A nanobody against an Armatimonadota STAS domain protein

The starting design is a nanobody that uses its three CDRs and part of its framework to cover helices and loops of a STAS domain-containing protein from unclassified Armatimonadota.

Target: MSRQGDSCFEIRLRNAEGIPIVQVVGNMTRAALKTVRLILERLASAGHYHVVLNIERVHNINWKLLTGLAGAVRSIRQHYGVVDLVPSRENVQELLQADRIGRLFRISLSERHAISRIKKLPRPPDKVSDTSARLK

Starting nanobody: QVQLVESGGGLVQAGGSLRLSCAASGSTSRIALMGWYRQAPGKQRDFLAVISSEGLAEYADSVKGRFTISRDNAKNTAYLQMNSLKVEDTAVYYCAALAQGDPNRNYWGQGTQVTVSS

Structure prediction before any mutation:
Amino acid sequence: MSRQGDSCFEIRLRNAEGIPIVQVVGNMTRAALKTVRLILERLASAGHYHVVLNIERVHNINWKLLTGLAGAVRSIRQHYGVVDLVPSRENVQELLQADRIGRLFRISLSERHAISRIKKLPRPPDKVSDTSARLK
Amino acid sequence: QVQLVESGGGLVQAGGSLRLSCAASGSTSRIALMGWYRQAPGKQRDFLAVISSEGLAEYADSVKGRFTISRDNAKNTAYLQMNSLKVEDTAVYYCAALAQGDPNRNYWGQGTQVTVSS
Repeated sequence: MSRQGDSCFEIRLRNAEGIPIVQVVGNMTRAALKTVRLILERLASAGHYHVVLNIERVHNINWKLLTGLAGAVRSIRQHYGVVDLVPSRENVQELLQADRIGRLFRISLSERHAISRIKKLPRPPDKVSDTSARLK
Repeated sequence: QVQLVESGGGLVQAGGSLRLSCAASGSTSRIALMGWYRQAPGKQRDFLAVISSEGLAEYADSVKGRFTISRDNAKNTAYLQMNSLKVEDTAVYYCAALAQGDPNRNYWGQGTQVTVSS
């Protein structure tokens, strides 16, 4: 068990070609999960329904904790959006065994692929998205 | 619904090679990941390899350099090329797939036996 560094995580909020990227680096602790959930909720409130969740640099993930994002992800999906999860190499082997992750997220094995797939969806307006622009 | 059928298992001498196939049928356009696992008697199921629809592959350290996963999207088929086989590779080999949809689903094949004799 680590000391004060038990919340050794960093959340990097990036934008790639108009697509929000929520990147977690380090440990996916309960605190990190809560922060990601709040960020996803805030993105959805601002009309961003196509989001990449990048966990490529997360260690020793607890898949049970990721189900804590279900409400935020469901809210995005209700607007015909997607949260595209990019796993780490050590986590990809668990994806084929775990229904929970497959139910919540779209899965891409690289961030570039996630971005490419999102760009092929119906494109929203630059400043304001409407529901019809998000429908495929 | 996706159905997975493995083939290509059998008996092979140590040092030999074998190629497994996993043919997917059904709602296959949404298959994002295909992978291979194996299970020897009395042991836990081991991850071997996974490949995305784009051809991005990841391997367990134990098989890197000996096994190669590939995928033919037109045929909805994944392959596992296994070289330099060892007696320790003896197991039932399973194909798995993650299909993205509403909801997303995992699918497993019935398995194919691989036996490596010394």

Numbering is sequential along each chain, not by an antibody scheme. All structures and outcomes here are computed predictions, plausible but untested by experiment.

The nanobody's Leu33, Tyr37, Val50 and Ala96 gather around target Leu96, while its Leu33, Ser52 and Leu56 meet target Leu109. CDR3 hydrogen-bonds to the target's backbone through Gln100, Asn104 and Asn106. Salt bridges join nanobody Glu58 to target Arg89, and nanobody Asp102 to target Arg77. This design is the first baseline, and any variant that improves on the baseline replaces it.

1. Q100D and N104T, both in CDR3, give a predicted loss. Gln100 had hydrogen-bonded to target Arg117 and the Ile107 backbone, and Asn104 to the backbone of target Gly102 and Phe105. The variant cannot be placed reliably, and this pairing does not separate the two effects.

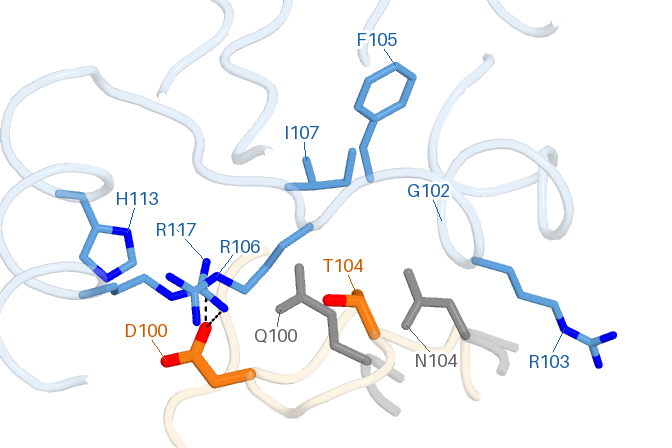
Q100D and N104T near target Gly102, Phe105, Ile107 and Arg117, with old side chains gray, new ones orange and target residues blue. Throughout, dashed lines are the polar contacts of just the one model drawn; the description keeps to bonds found in a majority of the models.

2. S52I in CDR2 brings a predicted loss. The serine rests against target Leu109, but with isoleucine the binding mode becomes uncertain. A hydrophobic partner for leucine is chemically reasonable, so the difficulty may be the branched side chain's bulk.

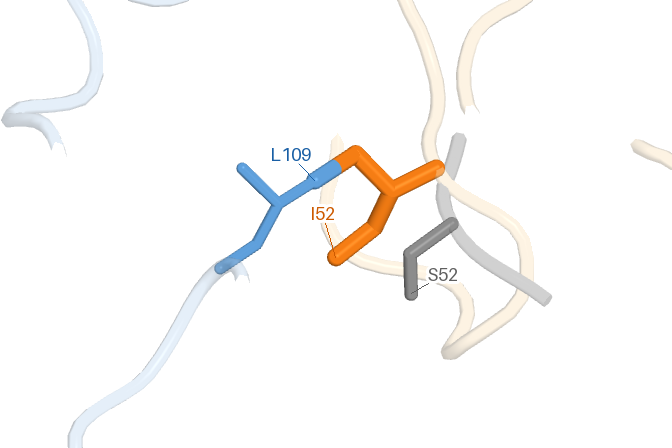
S52I beside target Leu109.

3. Q100D alone yields a predicted gain and enters the baseline. The aspartate gives up glutamine's bond to the target's Ile107 backbone, but hydrogen-bonds to target His113 and forms a salt bridge with Arg117. That charge pairing plausibly drives the gain, although CDR1 also adds contacts as CDR2 sheds some. The comparison implicates N104T in the first variant's loss.

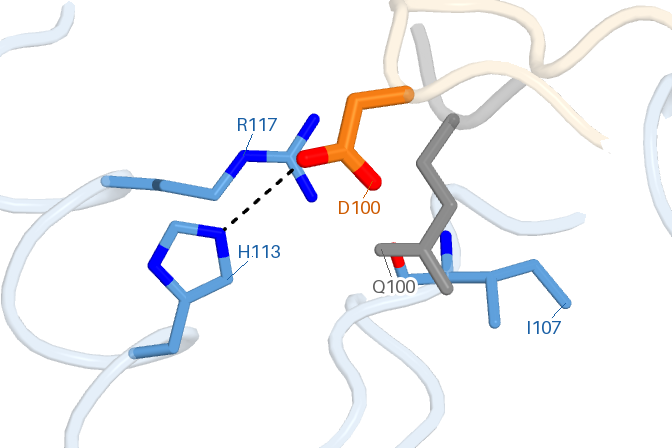
Q100D with target Ile107, His113 and Arg117.

4. With L56P in CDR2, the predicted loss is large. In this baseline Leu56 only grazes target Arg89, so its contacts explain little, and the variant has no dependable placement. Proline restricts the backbone, but whether that matters here is unclear.

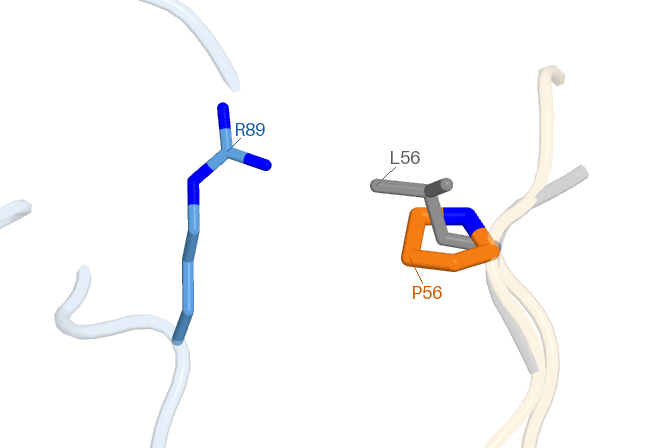
L56P near target Arg89.

5. E58L, also in CDR2, produces a large predicted loss. Glu58 no longer holds a steady contact with the target, yet swapping its charge for a hydrophobic side chain leaves the complex poorly defined. The contacts do not explain this.

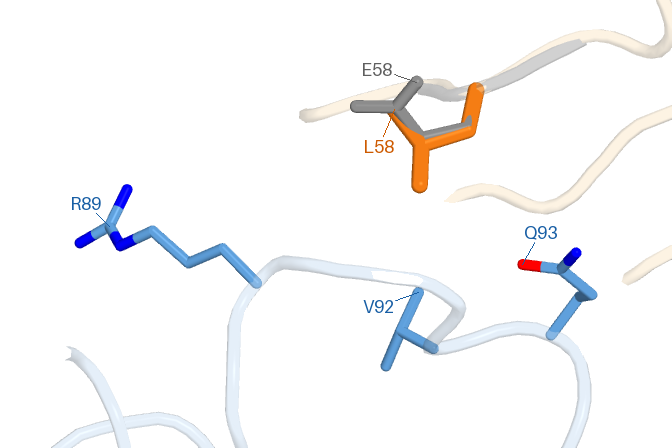
E58L with target Arg89, Val92 and Gln93.

6. Combining L56P with N104S gives a predicted gain, and both are carried forward. Pro56 makes no lasting contact. Ser104 keeps asparagine's hydrogen bonds to the backbone of target Gly102 and Ile107 while releasing target Arg106, and the nanobody's Asp100 backbone gains a bond to target Arg117. Since L56P alone lost ground, serine makes the difference in this pair, perhaps because its smaller size lets CDR3 settle better.

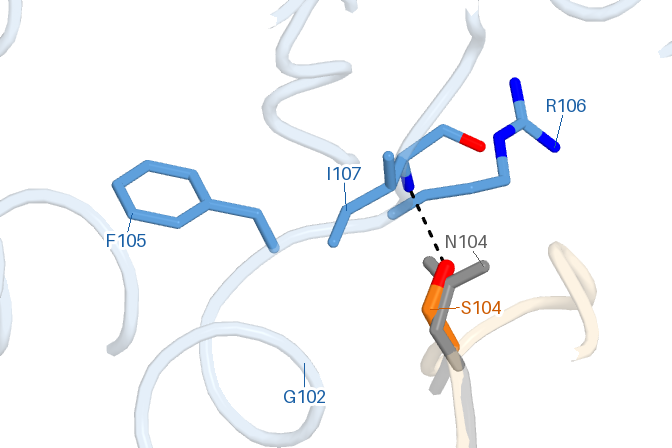
N104S against target Gly102, Phe105, Arg106 and Ile107.

7. On this new baseline, E58L again means a large predicted loss. The glutamate merely brushes target Arg89 and Val92, and the leucine variant finds no convincing position. Longer-range attraction to the arginine could matter, though that is conjecture.

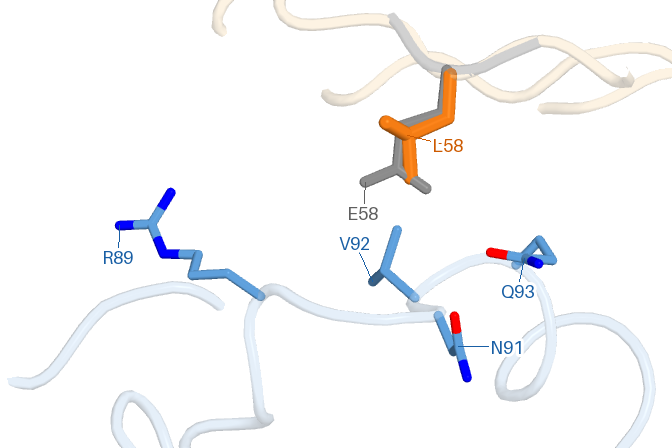
E58L near target Arg89, Asn91, Val92 and Gln93.

8. D102S in CDR3 leads to a large predicted loss. Asp102 pairs with target Arg77 and lies against Arg106, whereas Ser102 offers Arg77 only a hydrogen bond from its backbone. The missing charge is the likely cause, and a restored salt bridge between nanobody Glu58 and target Arg89 does not compensate.

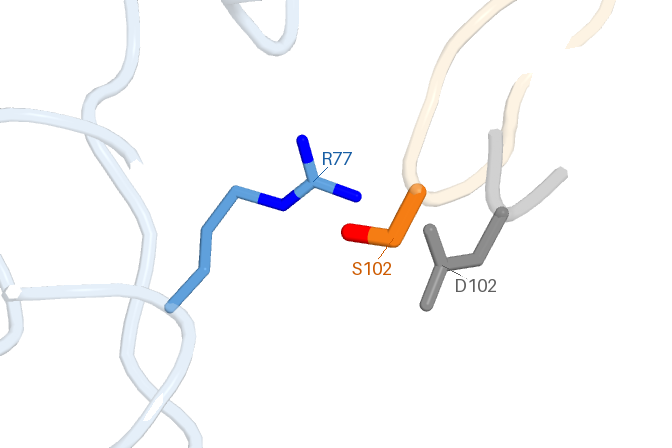
D102S beside target Arg77.

9. For R30S in CDR1 together with D102S, the result is a large predicted loss. Position 30 loses a faint contact with target His113, and Ser102 just reaches target Val82, with no bridge to Arg77. D102S is costly by itself, so the contribution of R30S remains unknown.

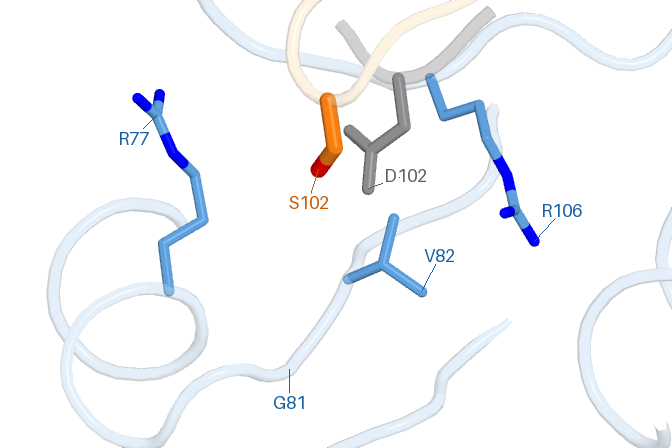
D102S with target Arg77, Gly81, Val82 and Arg106.

10. P103V in CDR3 comes out as a large predicted loss. Proline sits against target Arg103, which valine hardly reaches. The neighbours suffer too: nanobody Asp102 leaves target Arg106, and Asp100 loses its backbone bond to target Arg117. The proline ring probably helps hold the loop in shape.

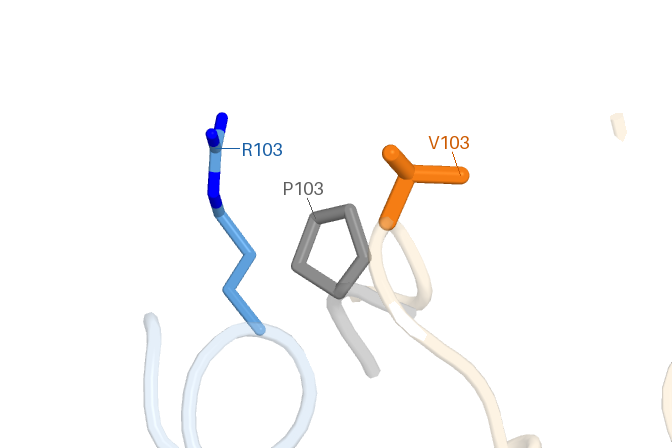
P103V beside target Arg103.

11. L33I in CDR1 and S53N in CDR2 together incur a large predicted loss. Leu33 spans target Val92, Leu95, Leu96 and Leu109, and isoleucine misses Leu95. Asn53 adds only a glancing contact with target Leu109, where serine had no steady partner. Isoleucine's earlier branching may fit this hydrophobic patch less well, but either substitution could be responsible.

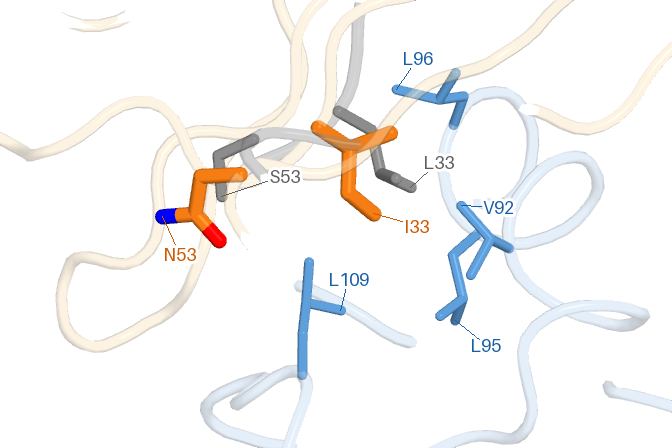
L33I and S53N with target Val92, Leu95, Leu96 and Leu109.

12. The CDR3 pair D102Q and S104W gives a large predicted loss, with no trustworthy arrangement of the complex. Glutamine removes the charge that paired with target Arg77, while tryptophan puts a bulky ring where serine bonded to the target's backbone. Either could unsettle the loop.

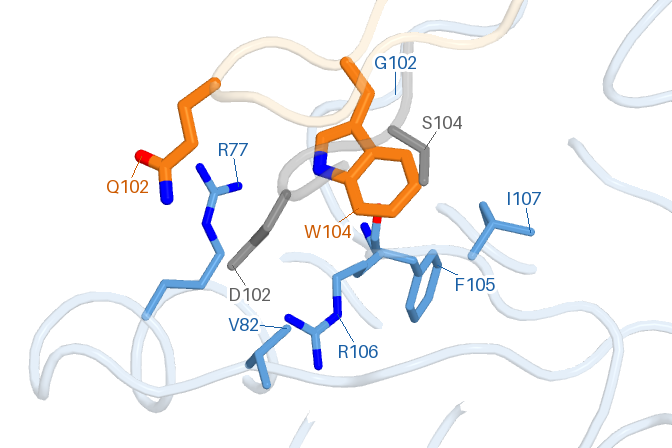
D102Q and S104W near target Arg77, Gly102, Arg106 and Ile107.

13. A57T in CDR2 brings a predicted gain and joins the baseline. Neither alanine nor threonine steadily touches the target, so the contacts offer no explanation. An indirect effect on CDR2 conformation is possible.

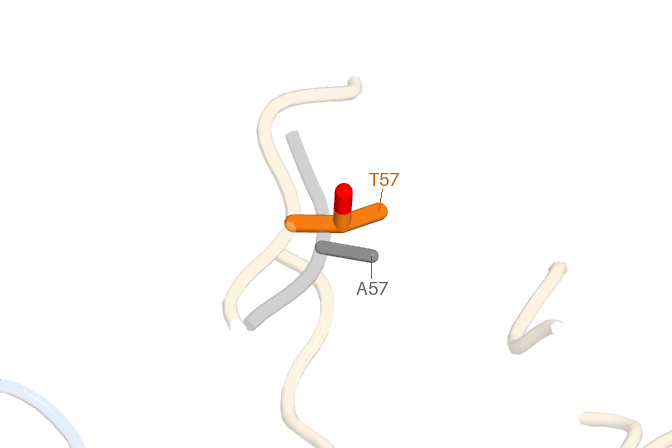
A57T, with no target residue close enough to draw.

14. D102S, now alongside Thr57, remains a large predicted loss. The salt bridge to target Arg77 and the contact with Arg106 give way to marginal contacts with target Gly81 and Val82. Nanobody Pro103 picks up target Arg77 and Leu104, but that packing apparently cannot replace the charge pair.

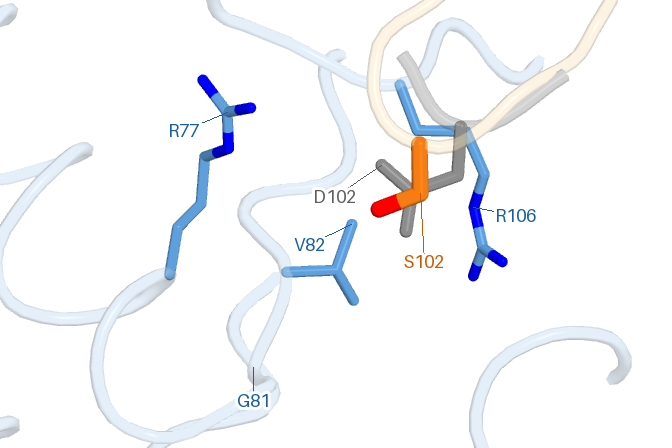
D102S among target Arg77, Gly81, Val82 and Arg106.

15. Pairing E58L with S104T results in a large predicted loss, and the docking becomes uncertain. Glu58 had skimmed target Arg89 and Asn91 through Gln93. Threonine keeps serine's hydroxyl but adds a methyl group that might crowd the target's backbone near Gly102 and Ile107. Given its earlier losses, however, E58L could account for the result alone.

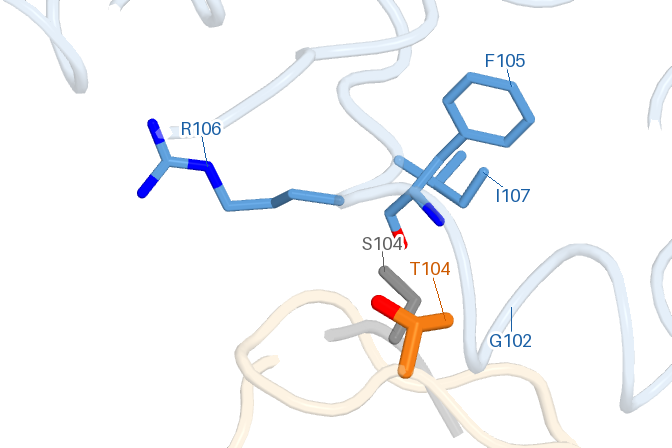
S104T with target Gly102, Phe105, Arg106 and Ile107.

16. E58L plus D102S shows a large predicted loss, and no reliable complex emerges. Two carboxylates disappear, one loosely near target Arg89 and the other paired with target Arg77. The outcome agrees with what each substitution does separately.

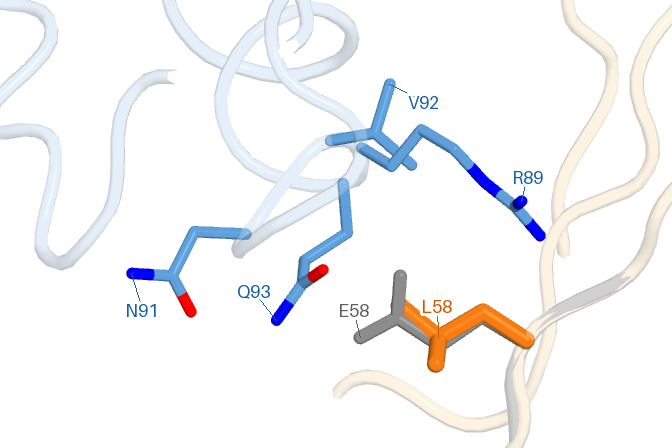
E58L beside target Arg89, Asn91, Val92 and Gln93.

The best design is variant 13, carrying L56P, A57T, Q100D and N104S. It represents a large predicted gain over the start, and its interface is modelled with moderate confidence.

Final nanobody: QVQLVESGGGLVQAGGSLRLSCAASGSTSRIALMGWYRQAPGKQRDFLAVISSEGPTEYADSVKGRFTISRDNAKNTAYLQMNSLKVEDTAVYYCAALADGDPSRNYWGQGTQVTVSS

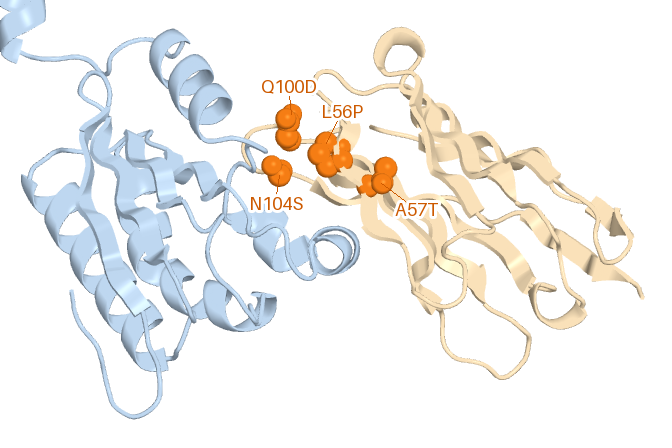
The whole final complex, with the target pale blue, the nanobody pale orange and the side chains changed from the start as orange spheres.

The predictions favor a binder that covers the target's hydrophobic patch and meets the nearby arginines with acids. Nanobody Leu33, Tyr37, Val50 and Ala96 surround target Leu96, with Ala32 on target Leu109 and Leu98 on target Ile107. Framework Phe47 and Trp108 lie against target Gln93 and Gln97, and CDR3 Asn106 bonds to the backbone of target Leu95 and Leu96. Of these nanobody positions only 33 is varied, so their preferences rest mainly on the modelled structure.

The clearest preferences are in CDR3: aspartate at 100 for target Arg117, aspartate at 102 for target Arg77, proline at 103, and a small hydrogen-bonding serine at 104 against the target's backbone. In CDR2 the predictions favor Ser52, Thr57 and Glu58, although direct contacts do not account for the last two.

They disfavor neutralizing Asp102, replacing Pro103 with valine, and placing isoleucine at 52 or leucine at 58. Threonine or tryptophan at 104 and isoleucine at 33 are suspect, though seen only in paired substitutions. Pro56 is accepted only alongside Ser104, so the predictions give no support for adopting it alone.